# Tuning a minibinder against a bacterial response regulator

A phenylalanine on the last helix of the target, a bacterial response regulator, sat in the middle of the binding site, with two helices of a 93-residue minibinder gathered around it. All structures and binding effects described here were computed, not measured.

Target sequence: MALYTNNGMIEILMVEDNPADIRLTKEAFKDAKMLNNLHVVNNGEDAMAFLRKHGNYVNTSRPDLILLDLNLPKKDGREVLAEIKKDPDLKRIPVVILTTSDDEKDVLKAYNLHVNAYIKKPVDLEQFMRIVEAVEEFWLSVVKLPPK

Starting binder: MSEEEEEEEIKKSLVKFMFTWADIIYEFQVDDDDFDEEQVEEIREDLEEIKDFLEEHYEDYSVEELIELARELMANGGDDALAEFLELLKEAL

The predicted pose of the binder on its target:
Amino acid sequence: MALYTNNGMIEILMVEDNPADIRLTKEAFKDAKMLNNLHVVNNGEDAMAFLRKHGNYVNTSRPDLILLDLNLPKKDGREVLAEIKKDPDLKRIPVVILTTSDDEKDVLKAYNLHVNAYIKKPVDLEQFMRIVEAVEEFWLSVVKLPPK
Amino acid sequence: MSEEEEEEEIKKSLVKFMFTWADIIYEFQVDDDDFDEEQVEEIREDLEEIKDFLEEHYEDYSVEELIELARELMANGGDDALAEFLELLKEAL
Repeated sequence: MALYTNNGMIEILMVEDNPADIRLTKEAFKDAKMLNNLHVVNNGEDAMAFLRKHGNYVNTSRPDLILLDLNLPKKDGREVLAEIKKDPDLKRIPVVILTTSDDEKDVLKAYNLHVNAYIKKPVDLEQFMRIVEAVEEFWLSVVKLPPK
Repeated sequence: MSEEEEEEEIKKSLVKFMFTWADIIYEFQVDDDDFDEEQVEEIREDLEEIKDFLEEHYEDYSVEELIELARELMANGGDDALAEFLELLKEAL
């Protein structure tokens, strides 16, 4: 089976260890009727293994969107973001930070790390869905077109 | 539908995406306390020029070029993301 031909479903990697936040995000996707594959990892080490297709993640699909909580066990979310942005292939994946405060934005800027958007927790559903729908529209337009 | 009609619809969809994503970047940046009003106005001007340029010139790009432009727009979260995207649009012609 060709995993990259999943009929217009976008691949989303969520890096989050808080079960309540994971559940809220899953409910948002369900309510919006979004066609997507949501993959959840609970720490930064597993996030990088997923992105680099190592270990238990050798067969994963490349994400079209990364939702990243900075407060993660094992590998800090800032370290994950820095590693993503240094990798020429991974840096092209849009990253949205899930944050509890505006202060985290200032910390990332002090480390010269930049992302496409920040979403405050609890998740602003309208802003979140706007980002996801945009990525889905792009993906449907270009990656999942039928053969010529 | 002919291949030319499909190509045109794809280009319009890509332009629509780029409008939406540029709006998201703009909205995120104007919420940033680090920009004064003059800087915010410059970001807004870049956004409007991006939209005007795409409306005028999108047919001059190939589908493959528009795809790459969209990917570059999505990848850039820096403070100069819209200005850099505008320059990329002009350079790609």

That phenylalanine, target F138, was surrounded by binder L14 and F17 from helix 1 and A70, R71 and M74 from helix 3. Nearby, binder W21 lay against a hydrophobic patch that included target I131, A134 and V135. Acidic binder residues formed salt bridges with target R92, K109 and R130. Each variant was made from the current lead, initially this starting binder, and compared with it.

Variant 1. W21F+F28M changed two aromatic residues in helix 1: W21, on its hydrophobic patch, and F28, which rested on target A117 and Y118. The pair was predicted to be deleterious. No reliable binding arrangement emerged, leaving no new contacts to read. Smaller side chains may have filled the surface less well, but neither mutation could be blamed individually.

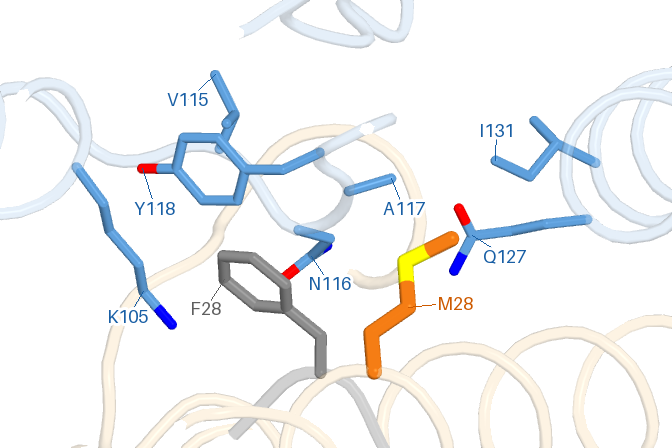
F28M near target A117 and Y118, with the old side chain in gray, the new one in orange and target residues in blue. Dashes in these pictures mark polar contacts in a single prediction; the description keeps to bonds found in a majority of the models.

Variant 2. G78D added an acidic side chain at a loop position that grazed target H114. It was predicted to be neutral and was not kept. The aspartate also only grazed H114, apparently finding no useful partner, while binder I67 picked up contact with target F138.

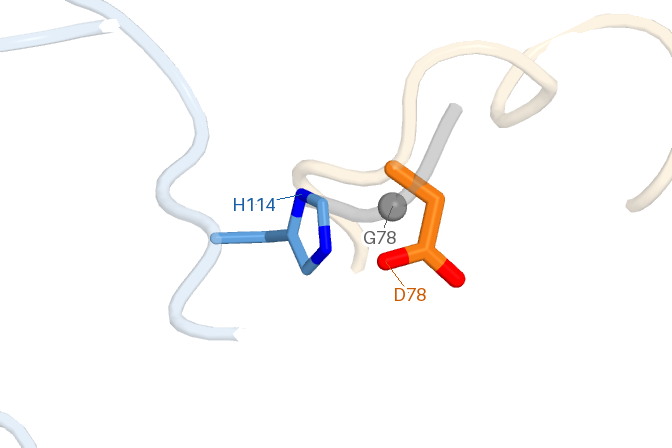
G78D beside target H114.

Variant 3. K16R+A70V+A75V altered a helix 1 lysine that paired with target E137, along with helix 3 alanines lying against target F138 and R92, respectively. The combination was computed to be unfavorable, and the binder could not be placed with confidence. A valine at position 70 might have crowded F138, though that mutation was not tested alone.

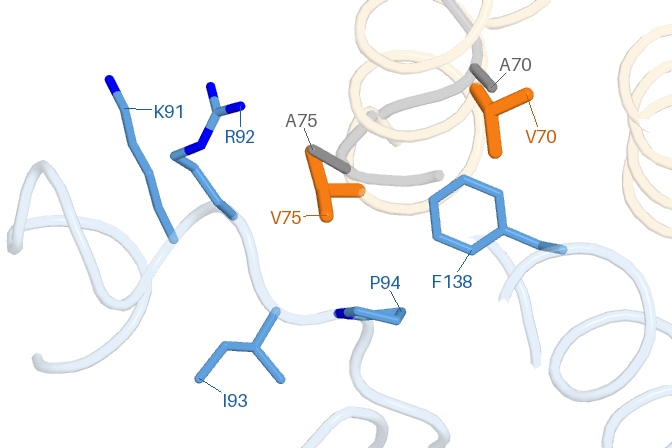
A75V and A70V with target R92, P94 and F138.

Variant 4. E7R reversed a charge early in helix 1, where the glutamate had no lasting contact with the target. This was predicted to be strongly beneficial, and the variant became the current lead. The arginine lay against target L145, and binder I10 and I67 gained contact with target S141 and F138. Its long hydrocarbon stem probably supplied useful packing. The gain came despite the nearby positive charge of target K148 and the loss of binder K16's salt bridge and binder I24's contact with target R130.

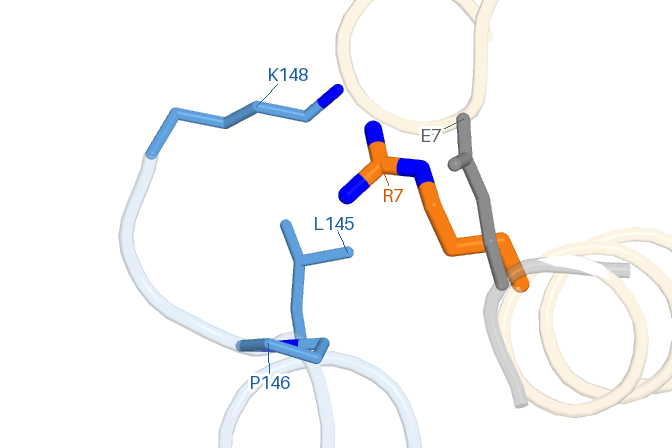
E7R with target L145, P146 and K148.

Variant 5. F28M+A70Y removed the ring that covered target A117 and Y118, and added one in place of the alanine facing target F138. The result was computed to be strongly unfavorable, with no dependable model of the complex. Tyrosine may have been too large for the alanine's space. However, F28M had also appeared in variant 1, so both mutations remained suspects.

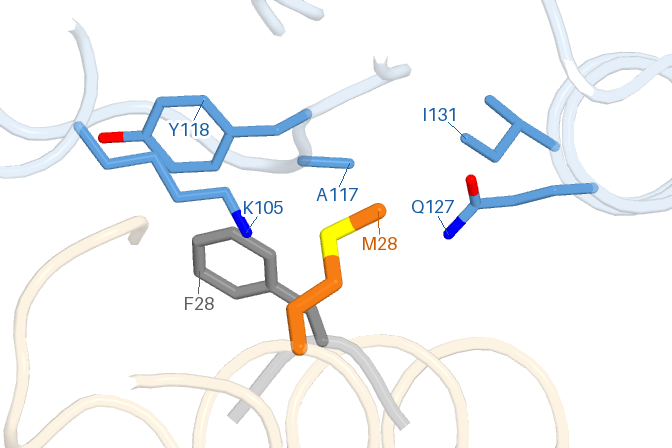
F28M with target A117, Y118, Q127 and I131.

Variant 6. In helix 3, I67V+L73N shortened an isoleucine touching target F138 and V142, and put a polar amide in place of a leucine that brushed target N116. The prediction was deleterious. Both new residues kept the same contacts, so the interface offered no clear explanation. Asparagine is a poor helix former and may have unsettled the binder itself.

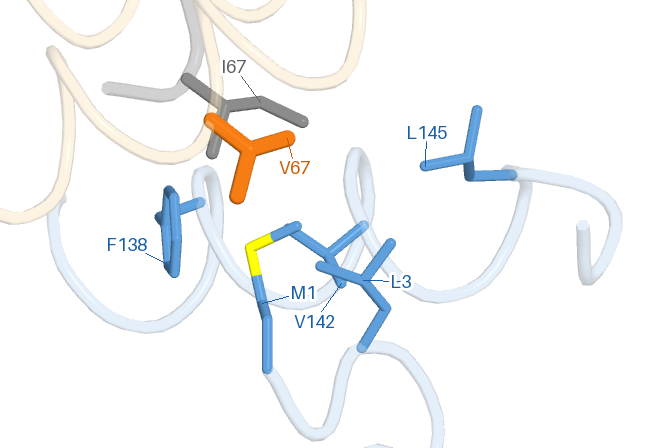
I67V with target F138, V142 and L145.

Variant 7. E68K+L73A+D79R trimmed the same leucine and reversed two charges: E68 in helix 3 paired with target R92, and D79 in a loop paired with target K109. Together they were predicted to be strongly deleterious. Neither new basic residue held a contact with the target, while A73 still brushed N116. Losing the salt bridges to this positive surface was the likeliest cause.

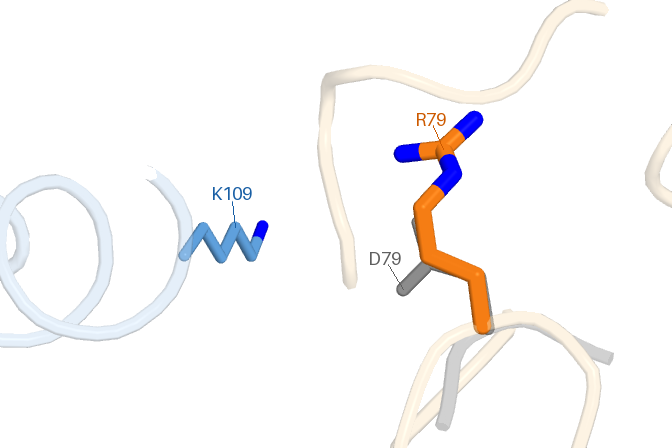
D79R and target K109.

Variant 8. E6R replaced a helix 1 glutamate that lightly touched target K144 and P146. The computed effect was neutral, and the current lead stayed. The arginine did settle against P146, but this extra contact brought no evident benefit, in contrast to the same substitution one position along.

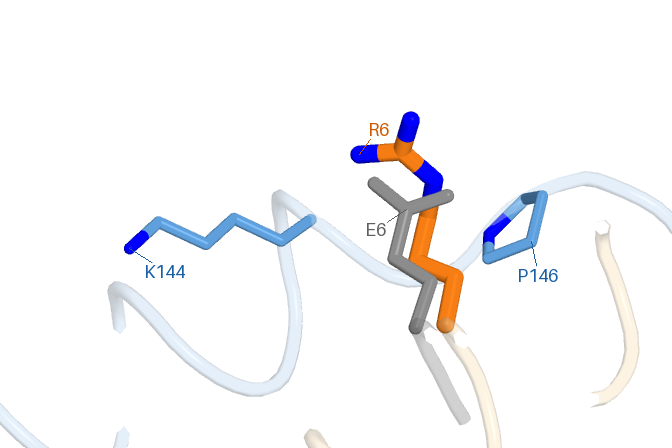
E6R beside target K144 and P146.

Variant 9. E3K+M74A changed a helix 1 glutamate resting on target P146 and a helix 3 methionine that contacted target P94 and F138. The pair was computed to be highly unfavorable. K3 only skimmed target P146 and P147. A74 kept the backbone hydrogen bond to target N116, and binder L73 added another, but the methionine's packing was gone. A gap beside F138 was a plausible cause, although E3K may have contributed.

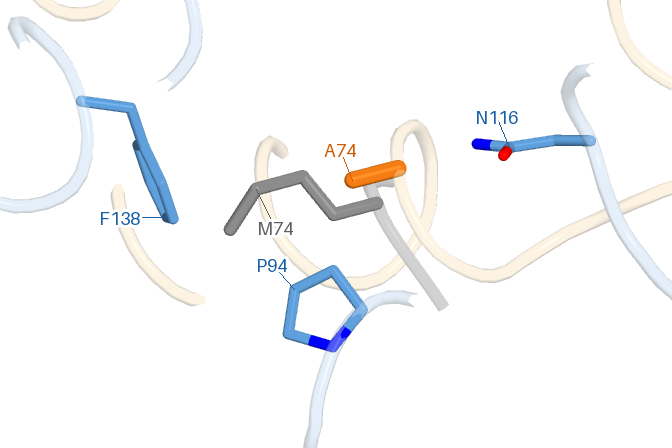
M74A with target P94, N116 and F138.

Variant 10. R7T+F28P+E68M replaced the arginine on target L145, the phenylalanine on target A117 and Y118, and the glutamate paired with target R92. The predicted effect was strongly deleterious. None of the replacements made steady contact with the target, and binder I10 lost its hold on target S141. Proline may also have distorted helix 1, but these losses could not be weighed separately.

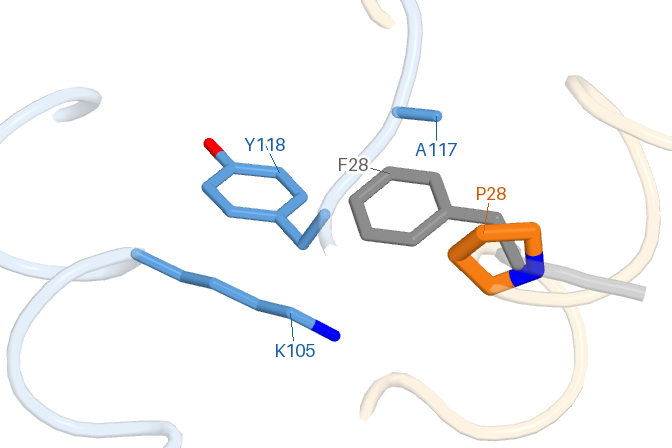
F28P with target K105, A117 and Y118.

Variant 11. E27D+A75V shortened the helix 1 acid paired with target R130 and enlarged a helix 3 alanine that, in the current lead, only grazed target K85 and N116. This was computed to be favorable, and both mutations were carried forward. D27 kept the salt bridge, while V75 nestled against target R92 and P94 and made a backbone hydrogen bond to K85. Binder I24 regained contact with R130, and binder W21 lost contact with N116. Better filling by valine was a reasonable explanation, though it was not isolated. Its presence here suggested that variant 3 had suffered from its other mutations.

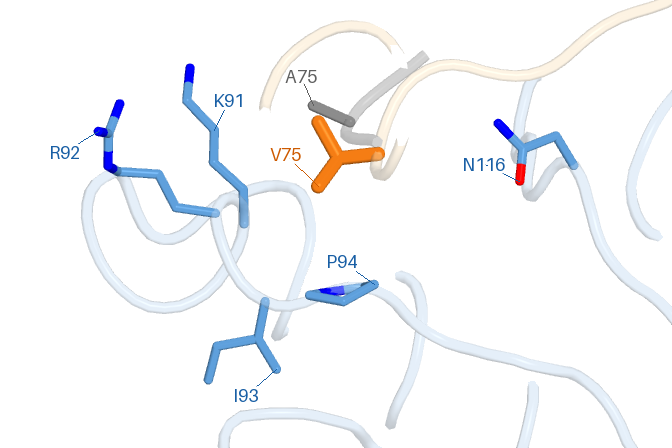
A75V with target R92, P94 and N116.

Variant 12. E45K+R71H changed a helix 2 glutamate with no stable target contact and a helix 3 arginine lying against the like-charged target R92. The pair was predicted to be neutral and was set aside. H71 hydrogen-bonded to R92, including its backbone, and touched target F138. These contacts looked more complementary, so they did not explain the lack of improvement.

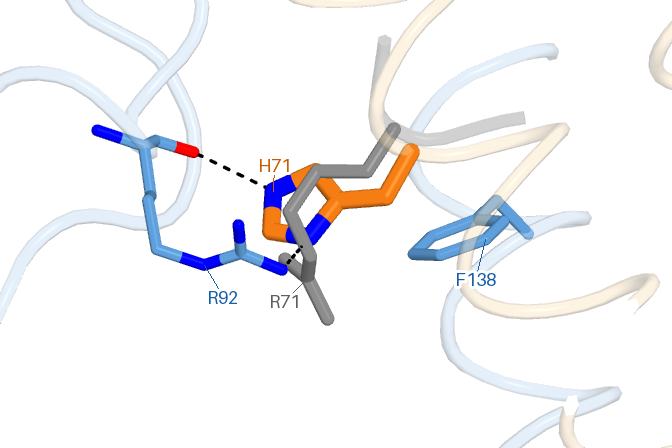
R71H with target R92 and F138.

Variant 13. I67A cut back the helix 3 isoleucine that leaned on target F138 and V142. The change was computed to be neutral and was not adopted. Alanine scarcely reached either residue, suggesting that this packing was dispensable in the current lead. That also made L73N the likelier problem in variant 6.

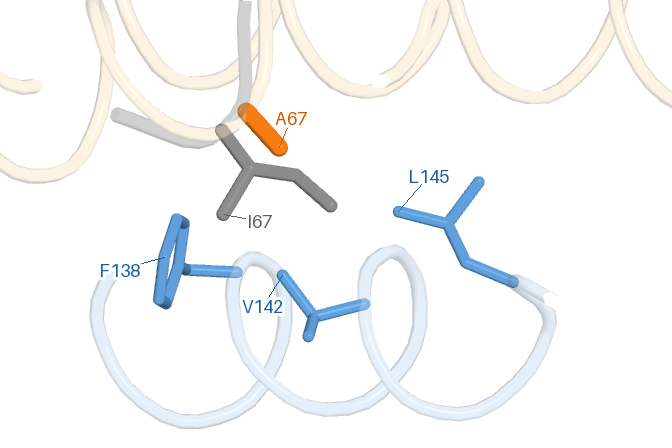
I67A with target F138, V142 and L145.

Variant 14. R71H, now alone, again replaced the arginine next to target R92. It was predicted to be neutral, leaving the current lead in place. Histidine made the same contacts as in variant 12, while binder F28 lost touch with target Q127 and I131. Evidently E45K had not been masking a benefit.

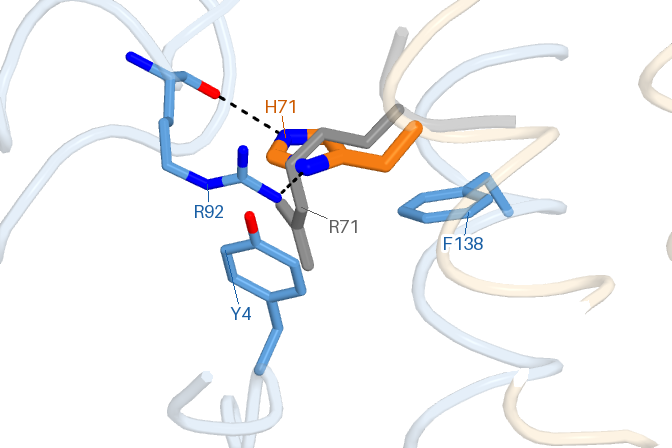
R71H with target Y4, R92 and F138.

Variant 15. D32Y put an aromatic ring in place of a loop aspartate that paired with target K109. The computed outcome was neutral, and the aspartate was retained. Tyrosine gave up the salt bridge and lay against target K105, perhaps trading one modest interaction for another.

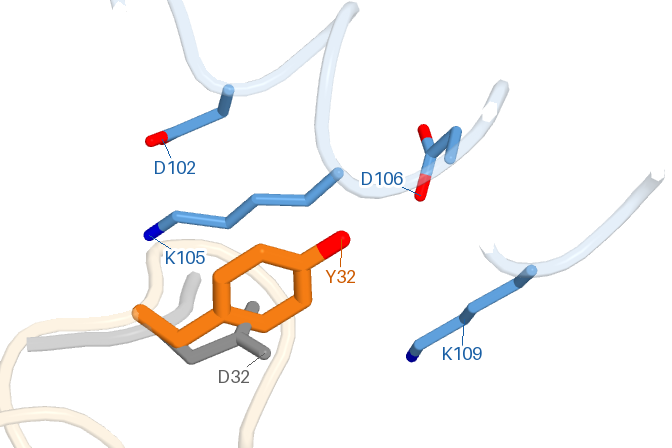
D32Y with target D102, K105, D106 and K109.

Variant 16. E3L+F28Q+N76M changed both ends of helix 1 and the loop after helix 3. E3 rested on target P146, F28 contacted target A117, Y118, I119, Q127 and I131, and N76 made a backbone hydrogen bond to target N116. The set was predicted to be beneficial and became the current lead. L3 stayed on P146, Q28 touched A117 and hydrogen-bonded to the backbone of Y118, and M76 only brushed target V115 and N116. Binder R7 recovered contact with target L145, while V75 let go of target K85 and P94. Leucine may have suited the nonpolar proline, and glutamine offered a side-chain hydrogen bond that methionine and proline could not readily supply at position 28. No single mutation could be credited.

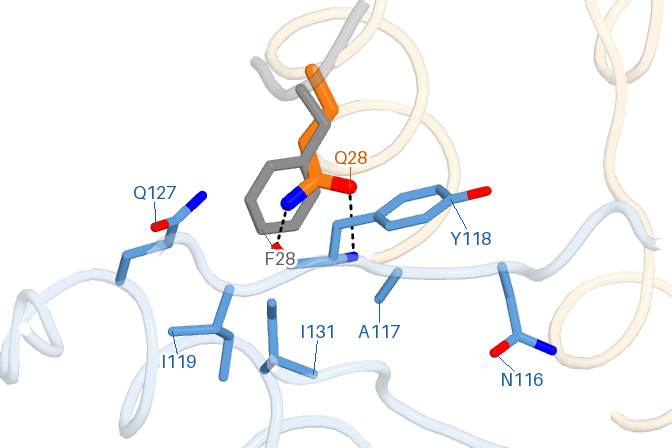
F28Q with target A117, Y118, I119, Q127 and I131.

Variant 17. E64D+D79I shortened a helix 3 glutamate that skimmed target L145 and K148, and removed the loop acid paired with target K109. This was computed to be strongly unfavorable. D64 gained a salt bridge to K148, but I79 had no steady partner, and binder E6 and R7 lost their packing around target L145 and P146. As in variant 7, a large predicted loss accompanied the removal of D79, pointing to its salt bridge without proving the case.

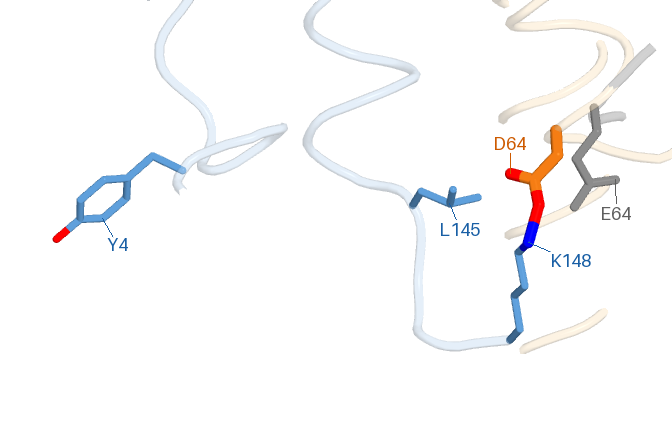
E64D with target Y4, L145 and K148.

Variant 18. F19I+I67A+R71H changed a helix 1 phenylalanine with no lasting target contact, the isoleucine on target F138 and V142, and the arginine on F138 near target R92. The combination was predicted to be deleterious. I19 made no steady contact, A67 scarcely reached the target, and H71 bonded to R92 and touched target F138 and W139. Binder E6 and R7 lost packing on target P146 and L145, respectively. Since I67A and R71H had each been neutral in an earlier lead, F19I may have disturbed the binder's fold, or the mutations may have combined poorly.

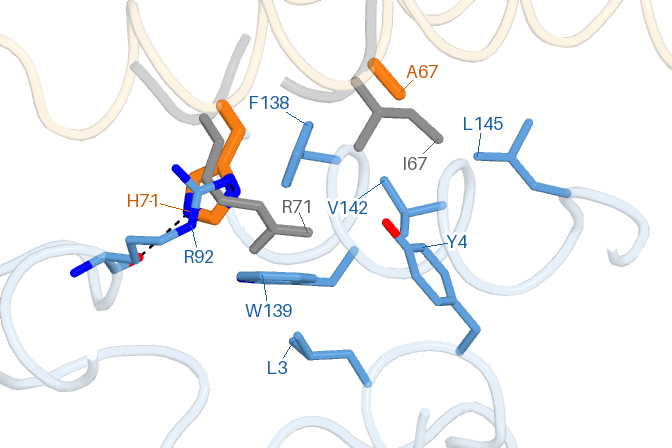
R71H and I67A with target R92, F138, W139 and V142.

The best design overall was variant 16, which carried E3L+E7R+E27D+F28Q+A75V+N76M. It was computed to be far more favorable than the starting binder, and its interface was modelled with confidence.

Final binder: MSLEEEREEIKKSLVKFMFTWADIIYDQQVDDDDFDEEQVEEIREDLEEIKDFLEEHYEDYSVEELIELARELMVMGGDDALAEFLELLKEAL

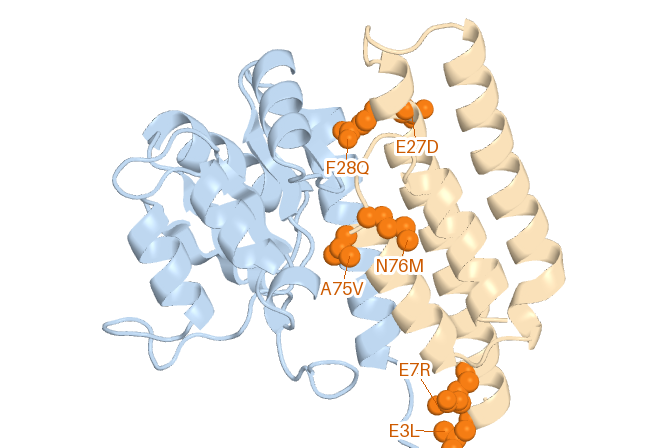
The final complex, with the target in pale blue, the binder in pale orange and side chains that differ from the start as orange spheres.

For this target, the predictions favored a hydrophobic center with acidic residues around it. Binder L14, F17, A70 and M74 enclosed target F138, while W21 and I24 covered the area around target I131. Variants that shrank W21 or M74, or enlarged A70, fared worse, although always alongside other mutations. The clearest single gain was arginine at binder position 7, reaching target L145. Leucine at 3, a hydrogen-bonding glutamine at 28 and valine at 75 were each favored as part of a combination.

At the edges, the predictions favored keeping acids at binder positions 27, 68 and 79, facing target R130, R92 and K109. Positions 6, 32, 67, 71 and 78 each tolerated a lone substitution, with little predicted effect even when contacts changed. The combined variants argued against removing the acids at 68 and 79, putting proline at 28, or assuming that hydrophobic residues such as binder F19 and L73 were free to change because they had little contact with the target.